The binder covers a largely helical surface of a putative ModE-family transcriptional regulator from Chthoniobacter. At its center, one target helix exposes tyrosine, valine and leucine side chains, followed by an arginine. To one side lie the start of another helix and a patch of strand; to the other lies a polar site bordered by arginines.

The target sequence is: MTEPTLKVRVRIMNDEQIAFGPGKAQLLESLLATGSLNRTASLMKMSYVKALSLARTMNEQFAQPLVELARGGKQGGGTHVTELGRKVLAEYQAMADATEKAARPSWLRLRKLLRA

The starting design, a minibinder of 63 residues, is: MENKSGLSFEELFDIIFEDMMKNPDMSAKEFGKIMIEKFGISEELLDVILFDIMKEVPPLDND

Predicted starting complex, target first:
């Protein structure tokens, strides 16, 4: 049993395509933690087709890849987040946080109207 | 990277990609387990194959 919460979802649109959003942000967060597309797709409880499409779209929508393959040596083998990917994620998180903070006064008033 | 299949990287790529597209809604956990067991490949080799497949998977309107 949980208290009501506000969930704010921000999407960056490029024409009719979602260039970046909550799913892509979650994918980058998981890649930072796991270094693996396989483990990331499993943890997010999605198919490979969906997870790989998220990753491909991110790499196509930005000037440089956000996700790349690491060969052994510096990070071990696997898939990892680029410097641009880390910057995009940080700016997205900051934008989402700012949006949620701006909504907070109205949210607190609306929360009082929800069923107890 | 372990590969007990007797197949080349390119052969593994083709077979795994084809199987993935025939089962597009199968969970990654289930599909990954099947591929690793069927071909006797490591998670590391699977990750490399998946990264190359990423370049060929159709783009979806995803969040």
């Amino acid at each position: 049993m949980t208290e009501p919460t506000l969930k704010v979802r921000v999407r960056i649109m490029n024409d009719e395509q979602i260039a970046f959003g909550p799913g892509k942000a979650q994918l980058l967060e998981s890649l930072l933690a796991t270094g693996s597309l396989n483990r990331t797709a499993s943890l997010m409880k999605m198919s490979y087709v969906k997870a790989l499409s998220l990753a491909r779209t991110m790499n196509e929508q930005f000037a440089q890849p956000l996700v790349e393959l690491a060969r052994g040596g510096k990070q071990g083998g696997g898939t990892h987040v680029t410097e641009l990917g880390r910057k995009v994620l940080a700016e997205y998180q900051a934008m989402a946080d700012a949006t949620e903070k701006a909504a907070r006064p109205s949210w607190l008033r609306l929360r009082k109207l929800l069923r107890a | 990277m372990e590969n007990k299949s007797g197949l080349s990287f390119e052969e593994l790529f083709d077979i795994i990609f084809e199987d993935m597209m025939k089962n597009p809604d199968m969970s990654a956990k289930e599909f990954g387990k099947i591929m690793i067991e069927k071909f006797g490949i490591s998670e590391e080799l699977l990750d490399v194959i998946l990264f190359d497949i990423m370049k060929e998977v159709p783009p979806l309107d995803n969040d």

All structures and outcomes here are computed predictions, not measurements. The binder lays its third helix across this surface, supported by Met20 of its first helix and Ala28 and Phe31 of its second, while its tail extends to target Arg9 and Arg11. Each round modifies the best design so far, called the template, and every substitution is in the binder.

The first round combines Met26Asn and Asp47Thr. Binder Met26, in a loop, only grazes target Ser47 and Tyr48, whereas Asp47, in the third helix, hydrogen bonds to target Ser36 and the backbone of Asn38. Computed against the template, the pair is strongly negative for binding and is discarded. No reliable pose emerges. A carboxylate suits the exposed backbone amides at the start of a helix, so threonine may be a poor replacement, although its effect cannot be separated from that of Met26Asn.

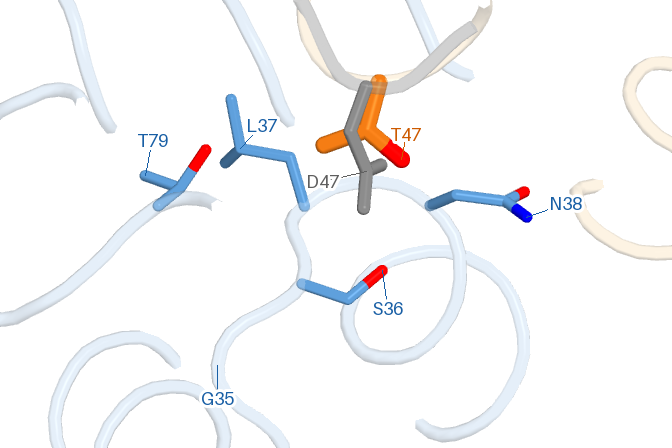
Asp47Thr is laid onto the template's pose, with the old side chain gray, the new one orange, and target residues including Ser36, Leu37 and Asn38 blue. In every panel, a dashed line is a polar contact in that particular model; the text follows the consensus of the predictions, so the two can differ.

The second round makes Val48Leu in the third helix, where the valine scarcely reaches target Leu69. With this substitution, the predicted affinity rises. Leu48 now packs against that strand residue, suggesting that the longer side chain closes a small hydrophobic gap. The variant becomes the template.

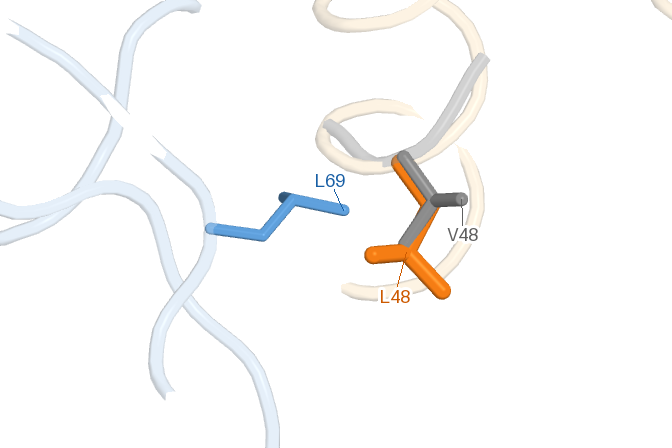
Val48Leu is shown beside target Leu69.

The third round introduces Lys55Phe near the end of the same helix, where the lysine brushes target Arg56. Compared with the template, it is predicted to reduce affinity, and Lys55 stays. Phe55 makes a backbone hydrogen bond to target Arg56, but its ring gains no packing, so a soluble side chain has probably been exchanged for exposed hydrophobic surface.

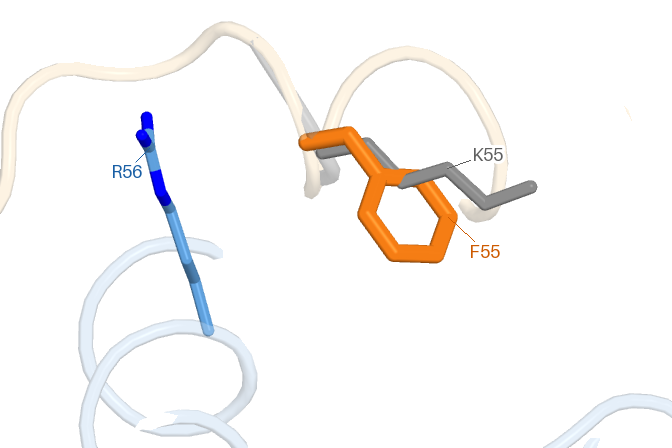
Lys55Phe is shown beside target Arg56.

The fourth round pairs Glu43Leu with Leu46Gln, early in the third helix. Glu43 forms a salt bridge with target Arg39, and Leu46 lightly touches target Asn38 and Tyr48. The prediction is reduced binding, so neither is kept. The salt bridge disappears, and although Gln46 hydrogen bonds to target Asn38, binder Asp47 and Phe51 both lose contacts with target Leu37. Either the missing charge or a shift in how the helix sits could be responsible.

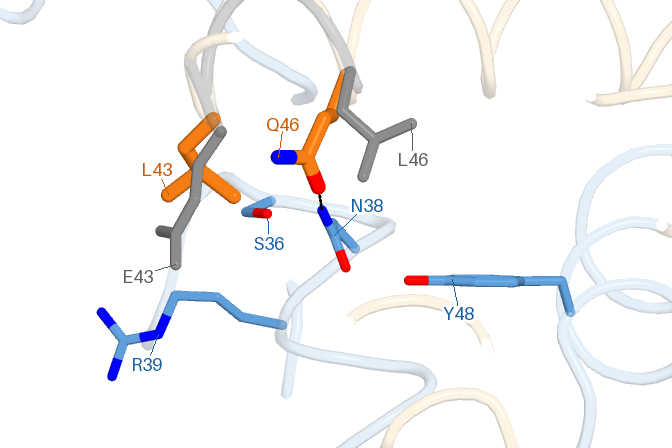
Glu43Leu and Leu46Gln are shown with target Ser36, Asn38, Arg39 and Tyr48.

The fifth round makes Asn62Ser in the tail. The asparagine hydrogen bonds to target Ser53, rests on target Leu54 and makes a backbone hydrogen bond to target Lys24. The computed verdict is essentially no difference, and the template stands. Ser62 keeps only the backbone bond, which suggests that the asparagine side chain contributes little.

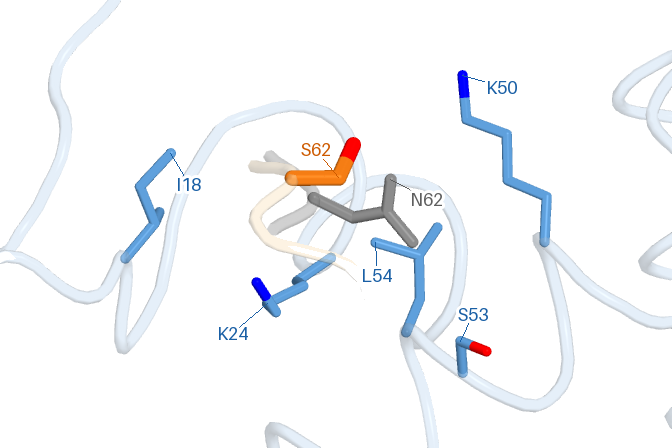
Asn62Ser is shown among target residues including Lys24, Ser53 and Leu54.

The sixth round combines Glu43Arg, Phe51Trp and Glu56Arg along the third helix. Glu43 pairs with target Arg39, Phe51 lies against target Leu37, Val67, Glu68 and Leu69, and Glu56 grazes target Arg56. Together, the substitutions render the modelled binder far less sticky toward the target, and are dropped. Arg43 trades the salt bridge for a backbone hydrogen bond to target Asn38, while Trp51 gains target Thr79 but loses Leu37. Both new arginines sit near target arginines, so repulsion is plausible, as is a poorer fit of the larger ring.

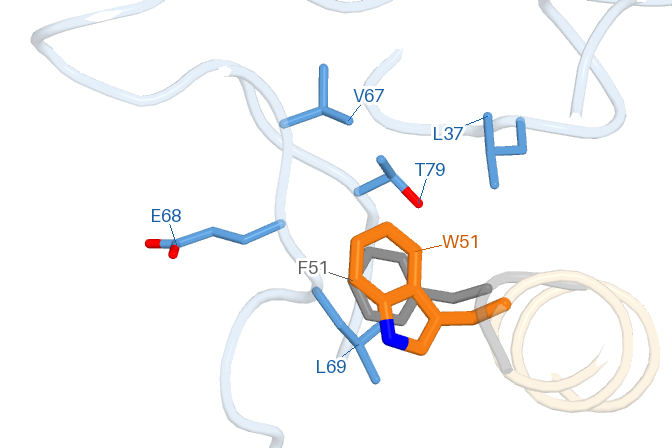
Phe51Trp is shown with target Leu37, Val67, Glu68, Leu69 and Thr79.

The seventh round makes Glu56Arg, Val57Lys and Asp61Ser. Val57, just beyond the third helix, packs against target Val49, Leu52 and Arg56; Glu56 skims target Arg56, and Asp61 skims target Glu16 and Ile18. Computed against the template, the set is strongly negative for binding and is rejected. Lys57 retains a backbone hydrogen bond to target Arg56 but none of the valine's packing, and binder Glu43, Phe51 and Leu60 also lose contacts. Lost hydrophobic cover and a more positive binder surface near target Arg56 may both contribute.

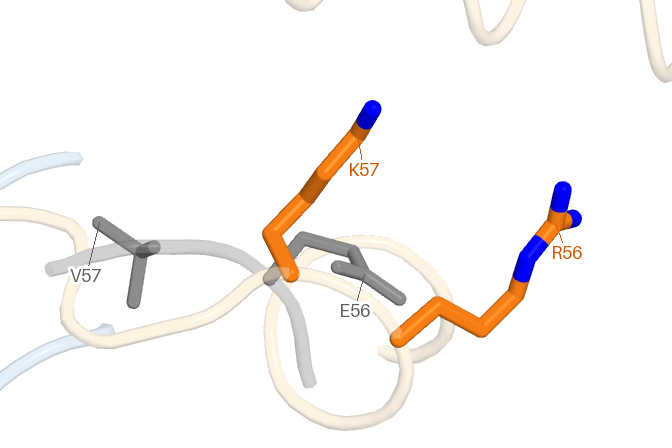
Val57Lys and Glu56Arg are shown with the old binder laid onto the new pose and no target residue close enough to draw.

The eighth round introduces Pro24Thr in the loop between the first two helices, where the proline makes a backbone hydrogen bond to target Ser47. With this substitution, the predicted affinity falls sharply, and Pro24 remains. Thr24 keeps the bond and adds contact with target Val49, but binder Ala28 loses its backbone hydrogen bond to target Tyr48. Proline's rigidity probably helps position the start of the second helix.

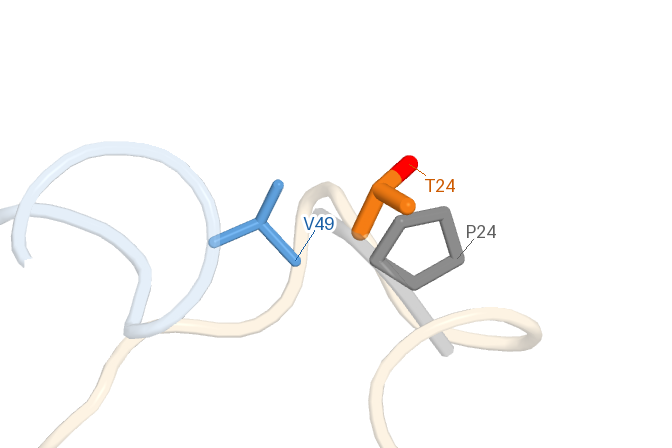
Pro24Thr is shown beside target Val49.

The ninth round makes Glu43Leu alone, replacing the partner of target Arg39. Compared with the template, it is predicted to roughly preserve affinity, and it is not adopted. Leu43 only brushes target Asn38 and Arg39, so the salt bridge appears dispensable. The loss in the fourth round therefore points to Leu46Gln, alone or in combination.

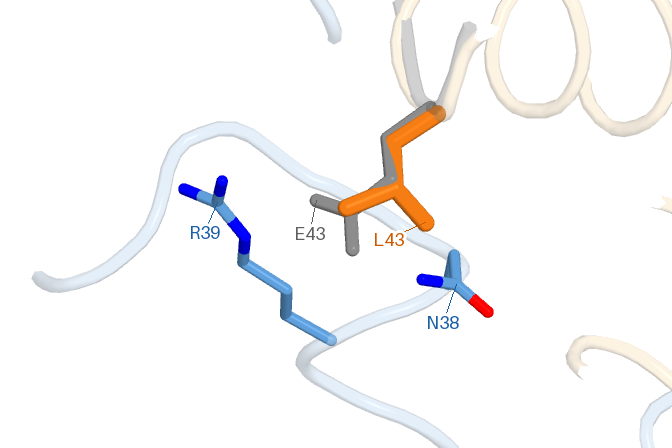
Glu43Leu is shown with target Asn38 and Arg39.

The tenth round pairs Glu44Tyr with Leu50Ala in the third helix. Glu44 hardly contacts target Gly76 and Gly77, while Leu50 sits among target Asn38, Tyr48 and Leu52. The prediction is greatly reduced binding, and the template is unchanged. Tyr44 lies on target Gly77 and Gly78, but Ala50 reaches only target Tyr48. Contacts along the second helix rearrange, and binder Leu48 and Phe51 lose packing, consistent with a central cavity that unsettles the interface, though the tyrosine may share the blame.

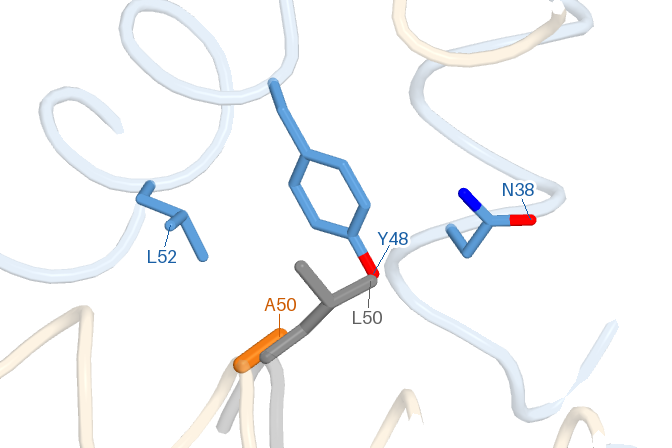
Leu50Ala is shown with target Asn38, Tyr48 and Leu52.

The eleventh round combines Asp25Gln, Met54Ile and Leu60Phe. Loop residue Asp25 grazes target Ser47, Met54 in the third helix packs against target Leu52, Ala55 and Arg56, and Leu60 in the tail rests on target Ser53. The computed verdict is far worse, and none is retained. Gln25 remains peripheral, Ile54 adds target Leu37, and Phe60 adds target Val49. These contacts do not explain the loss, although a beta-branched isoleucine generally suits a helix less well than methionine.

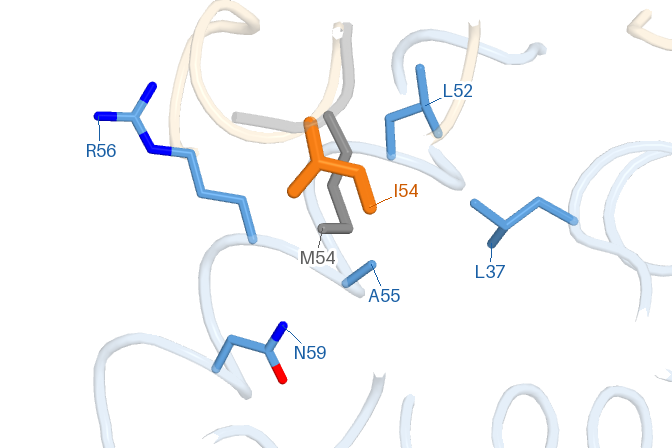
Met54Ile is shown with target Leu37, Leu52, Ala55, Arg56 and Asn59.

The twelfth round makes Met20Ile and Ala28Arg. Met20 covers target Tyr48, Val49 and Leu52; Ala28 fits against target Ala41 and Tyr48 and bonds backbone to backbone with target Met46. The pair renders the modelled binder much less sticky and is set aside. The variant cannot be placed with confidence. Such a close backbone approach probably leaves no room for arginine, though isoleucine may also lack the reach of methionine.

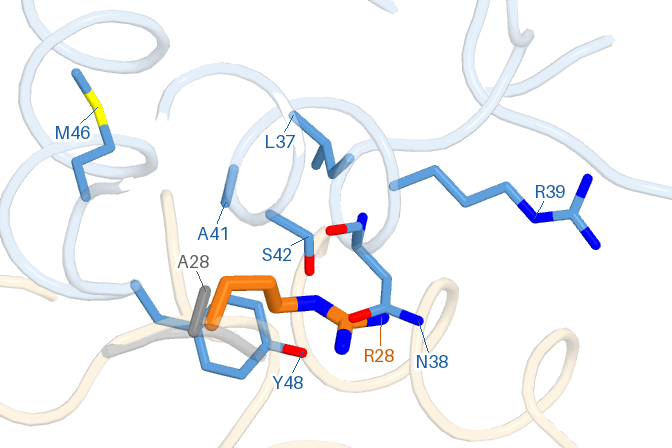
Ala28Arg is laid onto the template's pose among target residues including Ala41, Ser42, Met46 and Tyr48.

The thirteenth round combines Ala28Ser, Leu50Asp and Lys55Leu. Ala28 and Leu50 both pack against target Tyr48, Leu50 also meets target Asn38 and Leu52, and Lys55 skims target Arg56. Computed against the template, the combination is strongly negative for binding and is discarded. There is no dependable pose to inspect. Burying a carboxylate in place of Leu50 is a likely cause, but it is not isolated.

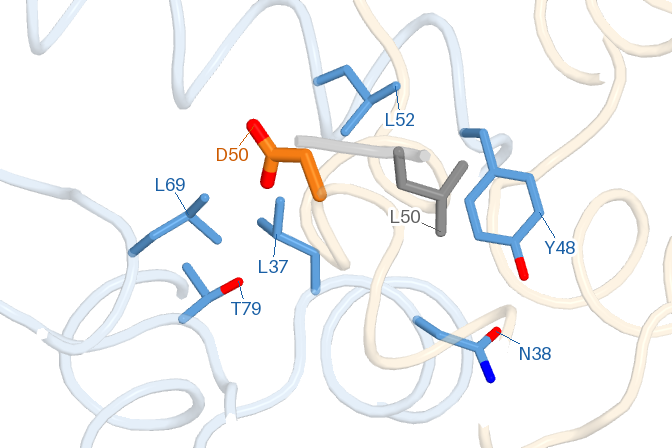
Leu50Asp is laid onto the template's pose near target residues including Leu37, Asn38, Tyr48 and Leu52.

The fourteenth round pairs Phe51Arg with Val57Phe. Phe51 covers target Leu37 and the strand from Val67 to Leu69, and Val57 lies on target Val49, Leu52 and Arg56. With these substitutions, the predicted affinity falls steeply, and the template stands. The pose is again uncertain. Arginine may be too polar for the strand patch, and phenylalanine too bulky for the valine's site.

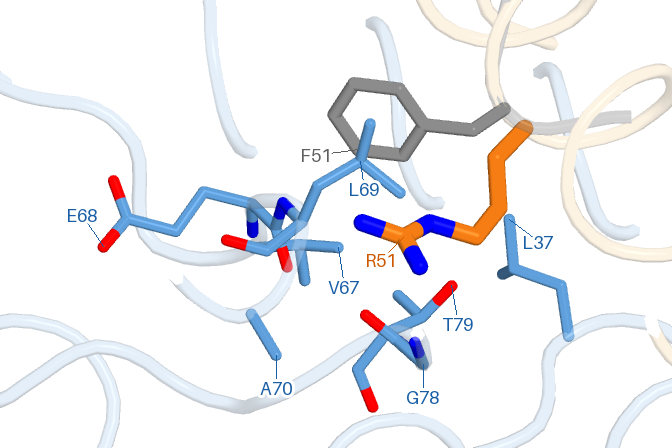
Phe51Arg is laid onto the template's pose near target residues including Leu37, Val67, Glu68 and Leu69.

The fifteenth round makes Asp47Glu and Pro59Ile. Asp47 hydrogen bonds to target Ser36 and the backbone of Leu37 and Asn38, while Pro59, in the tail, lightly touches target Ser53, Arg56 and Thr57. Compared with the template, the pair is predicted to enhance affinity, and both are carried forward. Glu47 keeps those bonds, adds one to target Thr79 and packs against target Leu37; Ile59 settles on target Arg56 and Thr57. Binder Glu43 loses its salt bridge, and Phe51 its contact with target Leu37. The glutamate's longer reach, the new tail packing, or both seem to outweigh these losses.

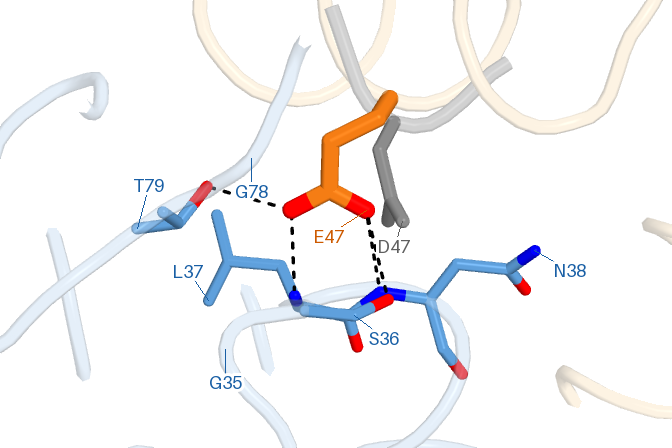
Asp47Glu is shown with target residues including Ser36, Leu37, Asn38 and Thr79.

The sixteenth round combines Met35Lys, Glu56Lys and Asn62Ser. Met35, in the second helix, has no stable target contact, while Glu56 and Asn62 make backbone hydrogen bonds to target Arg56 and Lys24, respectively. The prediction is enhanced binding, and the variant becomes the template. Contacts at all three positions are unchanged and so do not explain the gain. Asn62Ser was neutral on an earlier template, which hints at an indirect effect of one or both lysines. Positive charge at binder position 56 thus seems tolerable, and the earlier losses involving Glu56Arg cannot simply be assigned to it.

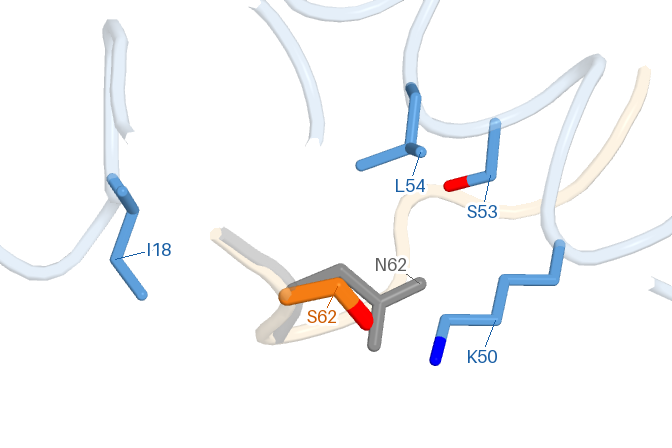
Asn62Ser is shown with target Ile18, Lys50, Ser53 and Leu54.

The best design carries Met35Lys, Asp47Glu, Val48Leu, Glu56Lys, Pro59Ile and Asn62Ser. It is predicted to bind far better than the starting design, with a confidently modelled interface.

Its sequence is: MENKSGLSFEELFDIIFEDMMKNPDMSAKEFGKIKIEKFGISEELLELILFDIMKKVPILDSD

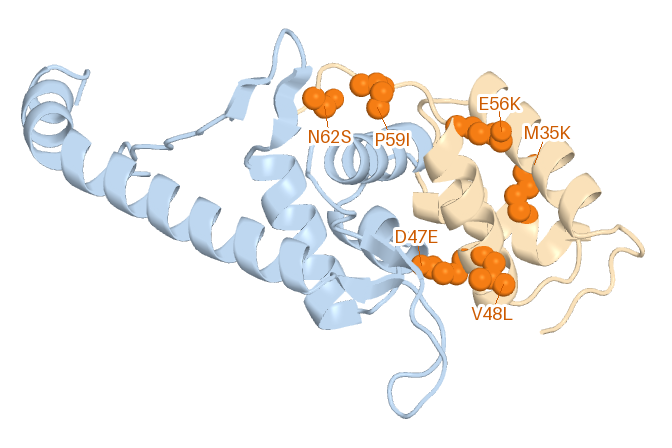
The final complex shows the target in pale blue and the binder in pale orange, with side chains that differ from the start as orange spheres.

The predictions favor a binder that covers target Tyr48, Val49 and Leu52 with closely fitted hydrophobic side chains, here Met20, Phe31, Leu50, Ile53, Met54 and Val57, and extends that cover to target Leu69 through Leu48 and Phe51. Beside this core, they favor a carboxylate at binder position 47, with glutamate spanning target Ser36, the adjoining backbone and Thr79. A rigid Pro24 and a small Ala28 appear to support the close backbone approach to the target from Met46 to Tyr48. In the favored tail, Ile59 and Leu60 lie along the central target helix, backbone hydrogen bonds engage target Lys24, Ser53 and Arg56, and Asp63 pairs with target Arg9.

The salt bridge of binder Glu43 and the side chain of Asn62 seem expendable. The predictions disfavor threonine at binder position 24 and phenylalanine at 55 and, on the less certain evidence of combined substitutions, glutamine at 46, bulk at 28, a small or charged residue at 50, and charge at 51 or 57. Above all, they disfavor new contacts gained at the expense of the central packing or the backbone geometry that supports it.